Designing a minibinder against a hemerythrin-like protein

The target was a hemerythrin-like domain-containing protein from Desulfobulbales, possibly a single domain of a longer chain.

Target sequence: MPEWKDEYKIGISAVDAQHKRLFQLIGELQAAIHDGLRSSHIVSLLDSLDQYKTRHFNLEEQYMNESDYPGLAEQREAHAAFTAKFQELKSVYQDKGMSPQLVNDIKSELIGWVQDHVTGLDREFGQYYQDWKK

The starting design was a helical minibinder of 92 residues: GLTPRQRRRALRRLRKMRRFVKSVLIKLQTYDGFSSNAEVLSTIISKLDTLIAKAEAGTYTSADRREFFDLKDAFAENVEDGDEYIEIILAD

Modelled complex:
Amino acid sequence: MPEWKDEYKIGISAVDAQHKRLFQLIGELQAAIHDGLRSSHIVSLLDSLDQYKTRHFNLEEQYMNESDYPGLAEQREAHAAFTAKFQELKSVYQDKGMSPQLVNDIKSELIGWVQDHVTGLDREFGQYYQDWKK
Amino acid sequence: GLTPRQRRRALRRLRKMRRFVKSVLIKLQTYDGFSSNAEVLSTIISKLDTLIAKAEAGTYTSADRREFFDLKDAFAENVEDGDEYIEIILAD
């Protein structure tokens, strides 16, 4: 279960709030898949996650751009790759429904990605941002 | 120093943030009574006025830009849904 922990904060109040919300959304998605909820509910959660991740990536990239973060290009590439993968998996679900392979892909490529990204590249940005502000 | 375009953008964002902070402050003072958050918001407004004056005068520096980020962090930390306000402030 993807659970938000305060130790995941990177020290940027607006970004941390959105990371917490992202963890809530991926947790709801994982629970819905695990509980075998209806297709319309899972699609609604995927749509919510899709819209929210777009808002979140935009906010993060604005902070990186305005703080002159050297890693902005790497972050934009990671965000774009995730967005493409997200759309691919969402389309597969809408066309063919849930399958064991799709469940595994959602867990690794969406849910796992968010956990790894927040504790990895986003943490690196947080460390840069704190030093940049001094 | 900032280019004229960069200066106009900074002023737009500073003024937009000041409007949002003032709006939230008025709400706190009118409906929720006085609180420690109201004092934080009042301080943010005072500092934003200083930054706006510097941007208008062409004396806005890298240090002032960093202070603007500190004010955004303080606002987002002390206001419900503050991240949504920051999204709007940074939108072009």

The site was mostly helical. It included the target's Ser13 to Gln18, the stretch from Tyr52 to Glu66, and Tyr129, Trp132 and Lys133 near the C terminus. The binder faced it mainly with helices 3 and 4. All structures and binding effects described here were computed, and none was measured. Each step was compared with the parent, the best design up to that point.

The first change was Ala74→Thr in binder helix 3, where the alanine had no lasting contact with the target. The modelled interface improved, and this variant became the parent. Threonine made no lasting contact either, while binder Ala76 stopped packing against target Ser13 and binder Glu87 against target Arg55. The contacts did not explain the gain.

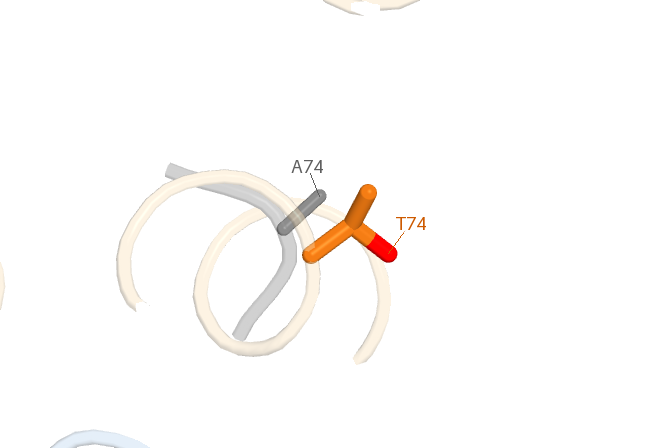
Ala74→Thr, with no target residue near enough to draw; close-ups show the old side chain in gray, the new one in orange and target residues in blue. These views use one predicted model apiece and draw its polar contacts as dashes; the text follows the consensus of the predictions, so the two can differ.

Phe69→Leu replaced a helix 3 ring that lay against the target's Tyr63, Glu66, Tyr129 and Trp132. The modelled interface deteriorated sharply, and the binder could no longer be placed reliably. Leucine is hydrophobic but smaller and not flat, so it probably fitted this aromatic patch less well.

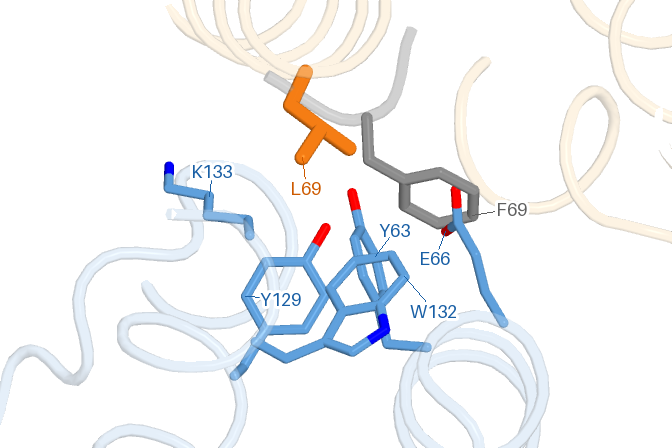
Phe69→Leu with target Tyr63, Glu66, Tyr129, Trp132 and Lys133.

Next came Asp70→Ser, at a helix 3 residue that rested against target Lys133 and formed a salt bridge with it. The modelled interface held about level, and the parent was kept. Serine still touched the lysine but lost the charge pairing. That bridge seemed dispensable, perhaps because binder Asp73 also paired with the same lysine.

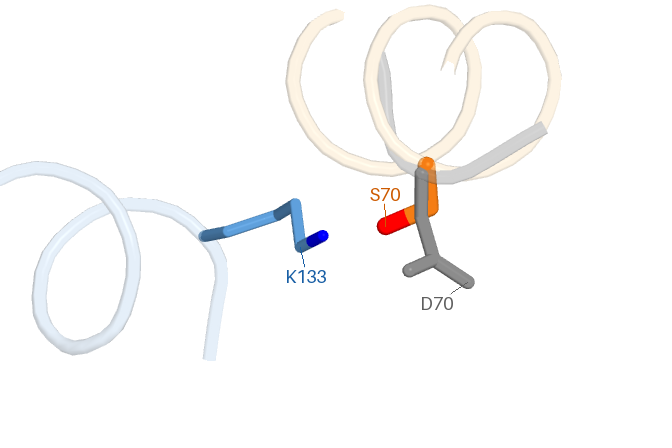
Asp70→Ser beside target Lys133.

Phe69→Gln returned to the binder ring seated among target Tyr63, Glu66, Tyr129 and Trp132. A large deterioration of the modelled interface followed, with no dependable binding position. A flexible, polar amide was presumably a poor substitute for a broad nonpolar face against those rings.

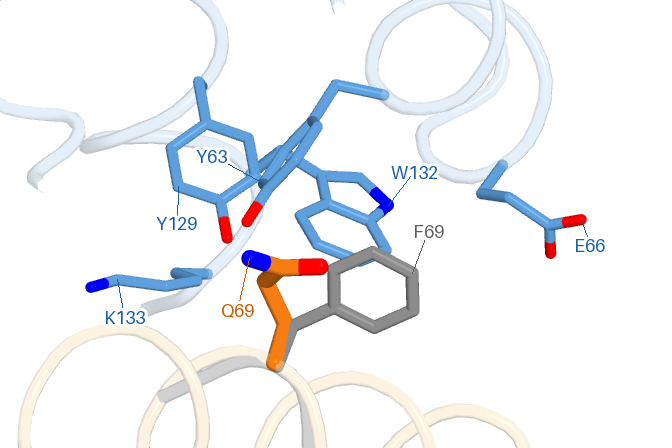
Phe69→Gln, overlaid on the parent's pose, with target Tyr63, Glu66, Tyr129, Trp132 and Lys133.

Glu77→Ser/Glu87→Phe altered two binder acids together. Glu77, in helix 3, only grazed target Ser13. Glu87, in helix 4, hydrogen-bonded to target Gln18, formed a salt bridge with Arg55 and lay against Leu59. The modelled interface deteriorated severely, and the docking became uncertain. Phenylalanine could supply neither polar interaction, a plausible cause, although this step could not separate the two changes.

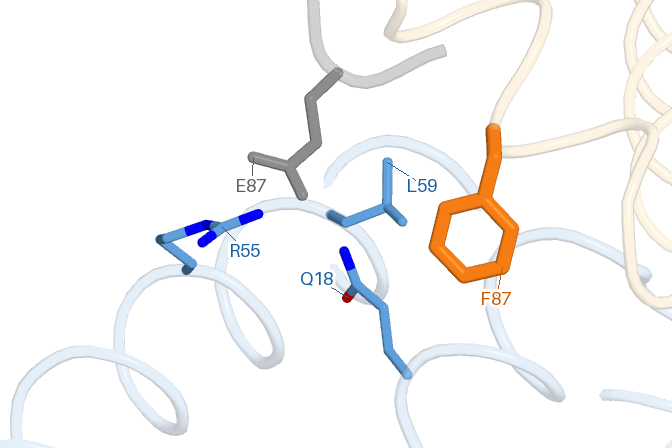
Glu87→Phe, overlaid on the parent's pose, with target Gln18, Arg55 and Leu59.

In helix 4, Asp83→Asn changed a residue that sat against target Ala14, Ala17 and Gln18 and hydrogen-bonded to that glutamine. The modelled interface deteriorated greatly, leaving no trustworthy arrangement of the two chains. Asparagine is nearly the same size, which suggested that the negative charge, near target Arg55, or the carboxylate's ability to accept hydrogen bonds was what mattered.

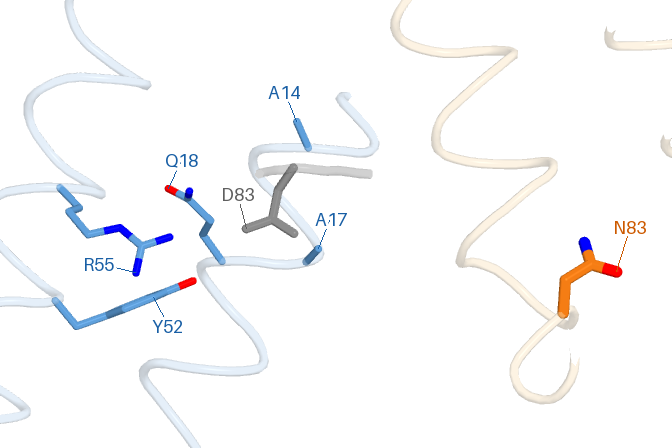
Asp83→Asn, overlaid on the parent's pose, with target Ala14, Ala17, Gln18, Tyr52 and Arg55.

Glu87→Leu was then tried alone, at the binder acid that linked target Gln18, Arg55 and Leu59. This caused a steep deterioration in the modelled interface, and the binder's position was unresolved. Leucine might suit target Leu59, but nonpolar contact apparently could not replace the hydrogen bond and salt bridge.

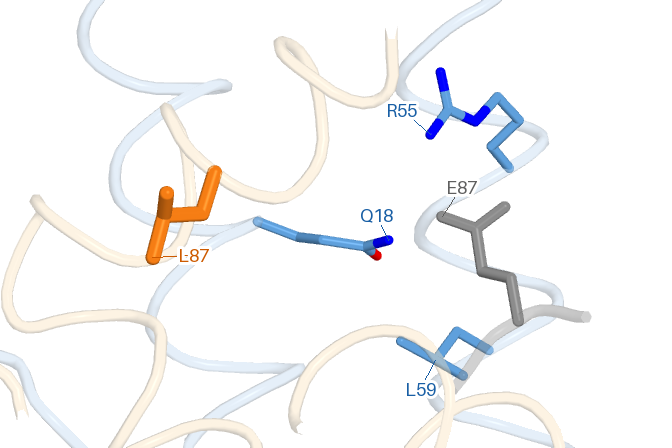
Glu87→Leu, overlaid on the parent's pose, with target Gln18, Arg55 and Leu59.

Arg9→Ala shortened a helix 1 side chain that formed a salt bridge with target Glu66. The modelled interface deteriorated, plainly but not drastically. Alanine made no lasting contact with the target, so the lost charge pair was the likely cost, even though it came from outside the two main contact helices.

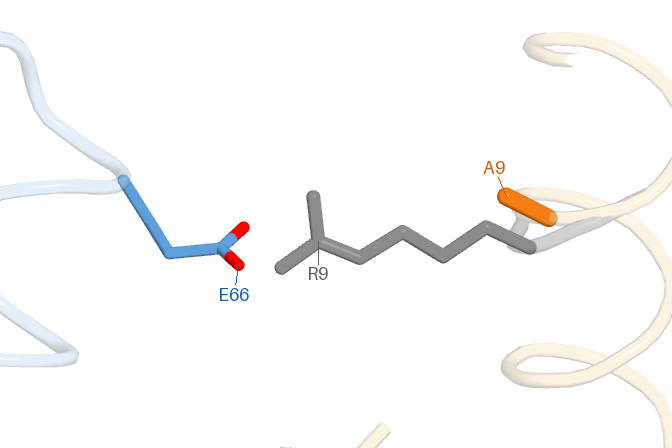
Arg9→Ala with target Glu66.

Arg65→Asn concerned a helix 3 arginine that, in the parent, hydrogen-bonded to the backbone of target Glu66. Here the modelled interface deteriorated heavily, and no reliable complex emerged. Asparagine can donate hydrogen bonds, but it probably lacked the reach, and possibly the positive charge, needed beside this acidic part of the target.

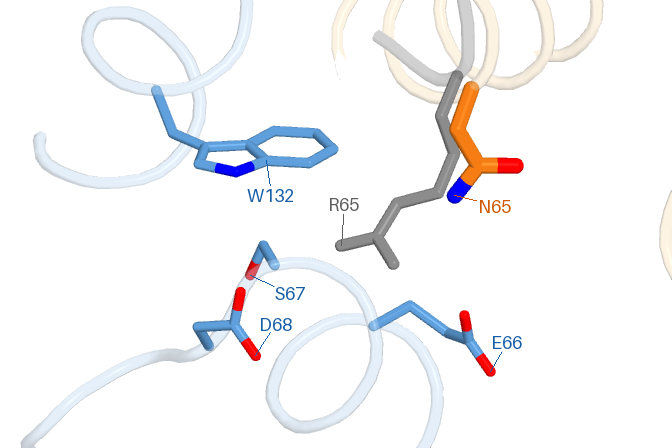
Arg65→Asn, overlaid on the parent's pose, with target Glu66, Ser67, Asp68 and Trp132.

Glu84→Gln neutralized a helix 4 residue that only brushed target Arg55. The modelled interface deteriorated by a wide margin, and the binder's placement became doubtful. So slight a contact did not account for this. A longer-range attraction to the arginine was one possibility.

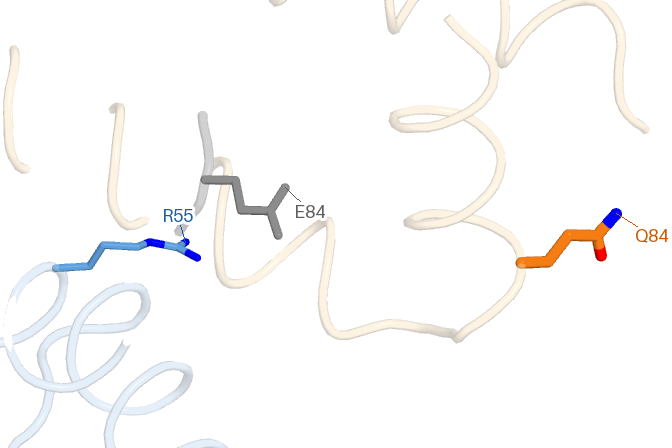
Glu84→Gln, overlaid on the parent's pose, with target Arg55.

Thr50→Val/Glu87→Ala combined a change in helix 2, where the threonine had no regular target contact, with truncation of the acid that met target Gln18, Arg55 and Leu59. The outcome was a major deterioration of the modelled interface, with no convincing docking. Losing the carboxylate would fit the earlier results at binder position 87, but the valine's share was unknown.

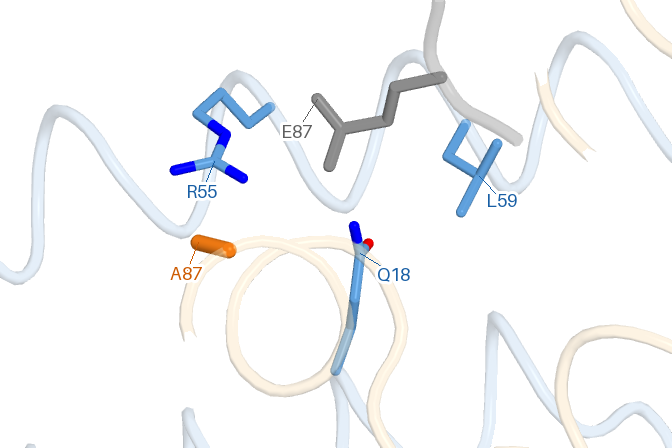
Glu87→Ala, overlaid on the parent's pose, with target Gln18, Arg55 and Leu59.

Phe69→Trp/Glu84→Gln enlarged the binder ring facing target Tyr63, Glu66, Tyr129 and Trp132, and neutralized the acid at the edge of target Arg55. The modelled interface deteriorated strongly, and the binding position was unclear. Glu84→Gln had done as much by itself, so this step gave no separate verdict on tryptophan.

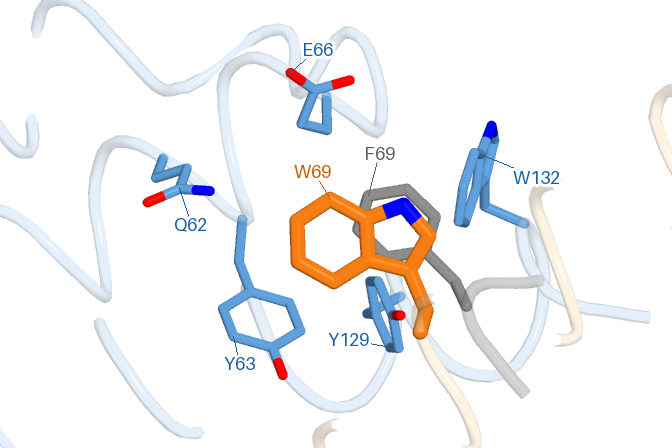
Phe69→Trp with target Gln62, Tyr63, Glu66, Tyr129 and Trp132.

Asp73→Met/Ile86→Asn involved both contact helices. Binder Asp73 lay against target Tyr129, hydrogen-bonded to it and formed a salt bridge with Lys133, while binder Ile86 nestled against target Ala14 and Tyr63. The modelled interface deteriorated severely, with no secure placement of the binder. One change took a charge from polar partners and the other put an amide on a nonpolar surface, so either could have been responsible.

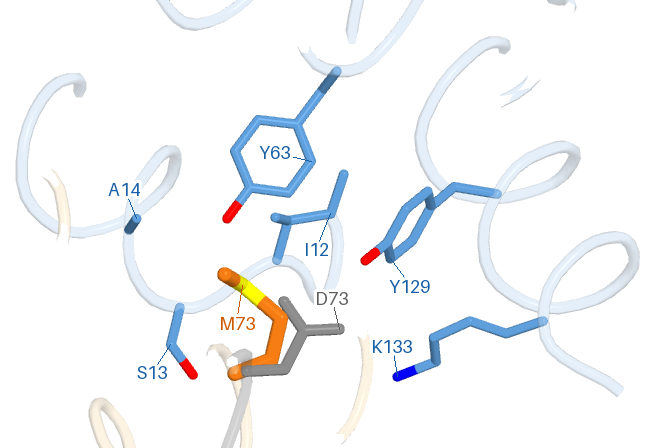
Asp73→Met from the paired change, overlaid on the parent's pose, with target Ser13, Tyr63, Tyr129 and Lys133 among the residues drawn.

Asp73→Met on its own tested the binder acid that engaged target Tyr129 and Lys133. Again the modelled interface deteriorated greatly and the docking was unreliable. Methionine was thus enough to do the damage, probably because it could not replace the carboxylate's hydrogen bond and salt bridge. The effect of Ile86→Asn remained unknown.

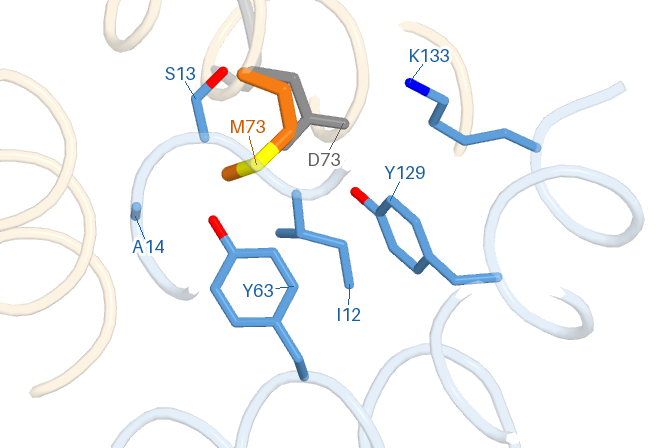
Asp73→Met alone, overlaid on the parent's pose, with target Ser13, Tyr63, Tyr129 and Lys133 among the residues drawn.

Lys72→Leu changed a helix 3 lysine that had paired with target Glu66 in the starting design but had no lasting target contact in the parent. The modelled interface improved, and the leucine was carried forward alongside Thr74. It touched target Tyr63 only lightly. Binder Asp73 gained hydrogen bonds to target Ser13, including its backbone, and binder Asp83 gained one to target Tyr52, while binder Phe69 and Asp73 lost contact with target Tyr129. The benefit may have come from a small shift in seating, or from leucine being a better neighbour for the tyrosine ring.

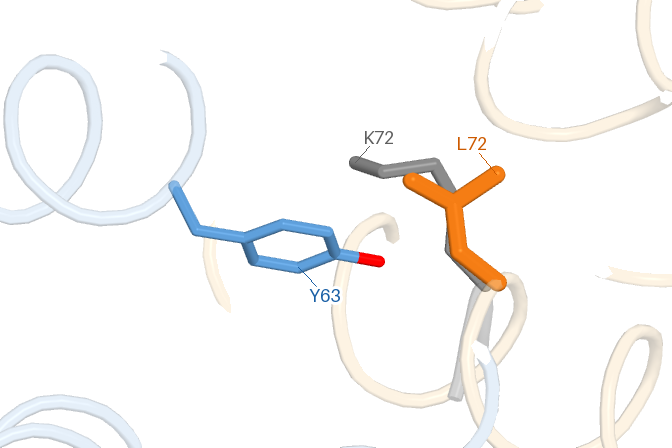
Lys72→Leu with target Tyr63.

Arg65→Lys/Ile86→Val made two conservative changes. Binder Arg65 now had both a salt bridge with target Glu66 and a hydrogen bond to its backbone, and binder Ile86 rested against target Ala14 and Tyr63. With this pair the modelled interface improved, giving a new parent. Lysine kept both interactions and also lay against Glu66, while valine kept the isoleucine's partners. Binder Arg66 gained a hydrogen bond to the backbone of target Trp132. Binder Asp73 returned to target Tyr129, giving up its recently gained bonds to Ser13, and binder Ala76 left target Ala14. Keeping the chemistry while trimming the size may have allowed a closer fit, but neither change could be credited alone.

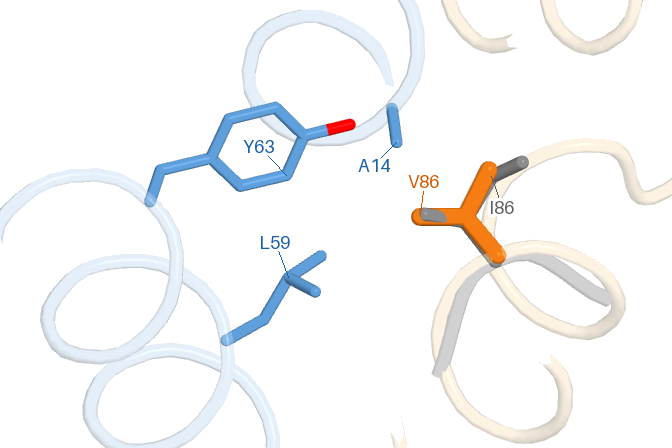
Ile86→Val with target Ala14, Leu59 and Tyr63.

Ser42→Ala fell in binder helix 2, at a residue with no regular target contact. The modelled interface was essentially unchanged, so the parent stayed. Alanine did not engage the target either, as expected for a small substitution away from the binding face.

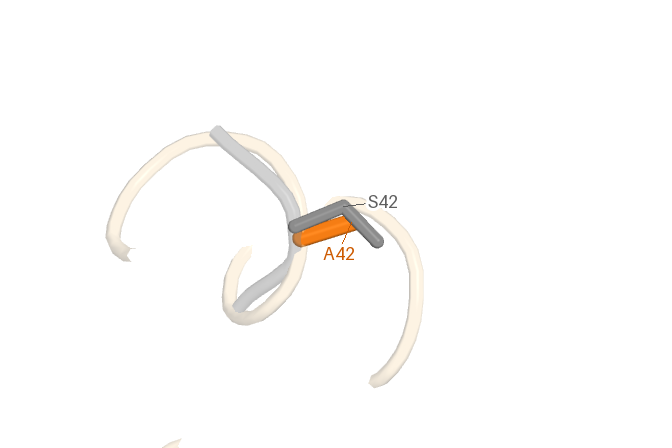
Ser42→Ala, with no target residue near enough to draw.

Asp73→Ala truncated the binder residue that had a backbone hydrogen bond with target Ser13, lay against and hydrogen-bonded to Tyr129, and formed a salt bridge with Lys133. The modelled interface deteriorated sharply. Alanine made only a faint contact with Ser13. Binder Arg66 lost its bond to the backbone of target Trp132, and binder Asp70 stopped packing against target Lys133. New packing of binder Glu77 against target Ser13 and binder Glu87 against target Arg55 did not compensate. Since both a small and a long nonpolar residue fared badly here, the missing carboxylate was the likely cause.

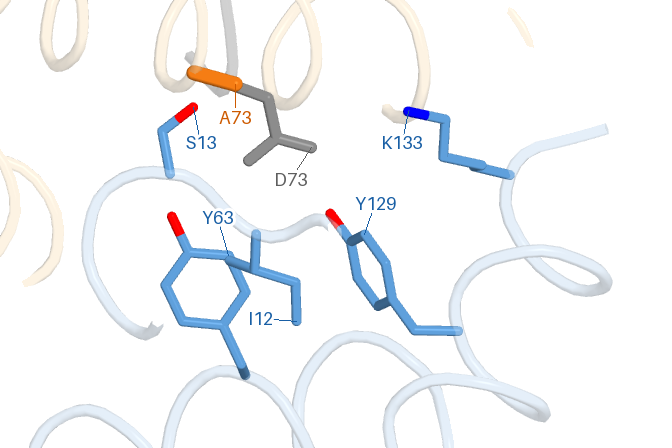
Asp73→Ala with target Ile12, Ser13, Tyr63, Tyr129 and Lys133.

The best design overall carried Arg65→Lys/Lys72→Leu/Ala74→Thr/Ile86→Val. Its modelled interface was greatly improved over the start and was predicted with confidence.

Final sequence: GLTPRQRRRALRRLRKMRRFVKSVLIKLQTYDGFSSNAEVLSTIISKLDTLIAKAEAGTYTSADKREFFDLLDTFAENVEDGDEYVEIILAD

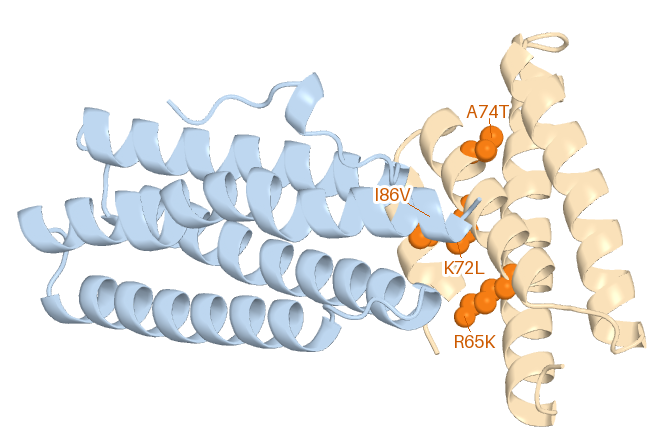
The final complex, with the target in pale blue, the binder in pale orange and the side chains that differ from the start as orange spheres.

For this target, the predictions favored an aromatic contact flanked by well-placed charges. Binder position 69 did best with phenylalanine against target Tyr63, Glu66 and Trp132. Acids were favored at binder Asp73, facing target Tyr129 and Lys133, and at binder Asp83 and Glu87, facing target Gln18 and Arg55. Binder Glu84 was also worth keeping despite its slight contact. Around target Glu66, the predictions favored long, positive side chains, with arginine at binder position 9 and lysine or arginine at 65. Binder Arg13 also paired with that glutamate, and binder Arg66 met target Trp132 and Lys133, though neither was varied.

Aliphatic side chains suited the area around target Tyr63, with valine or isoleucine at binder position 86, leucine at 72 and the untested Leu90. Threonine was favored at binder position 74 for no evident reason, while positions 42 and 70 tolerated the small residues tried. The changes to avoid, by these predictions, were leucine or glutamine at binder position 69, short neutral residues at 9 or 65, and loss of the acid at 73, 83, 84 or 87, where even the matching amide was costly at 83 and 84.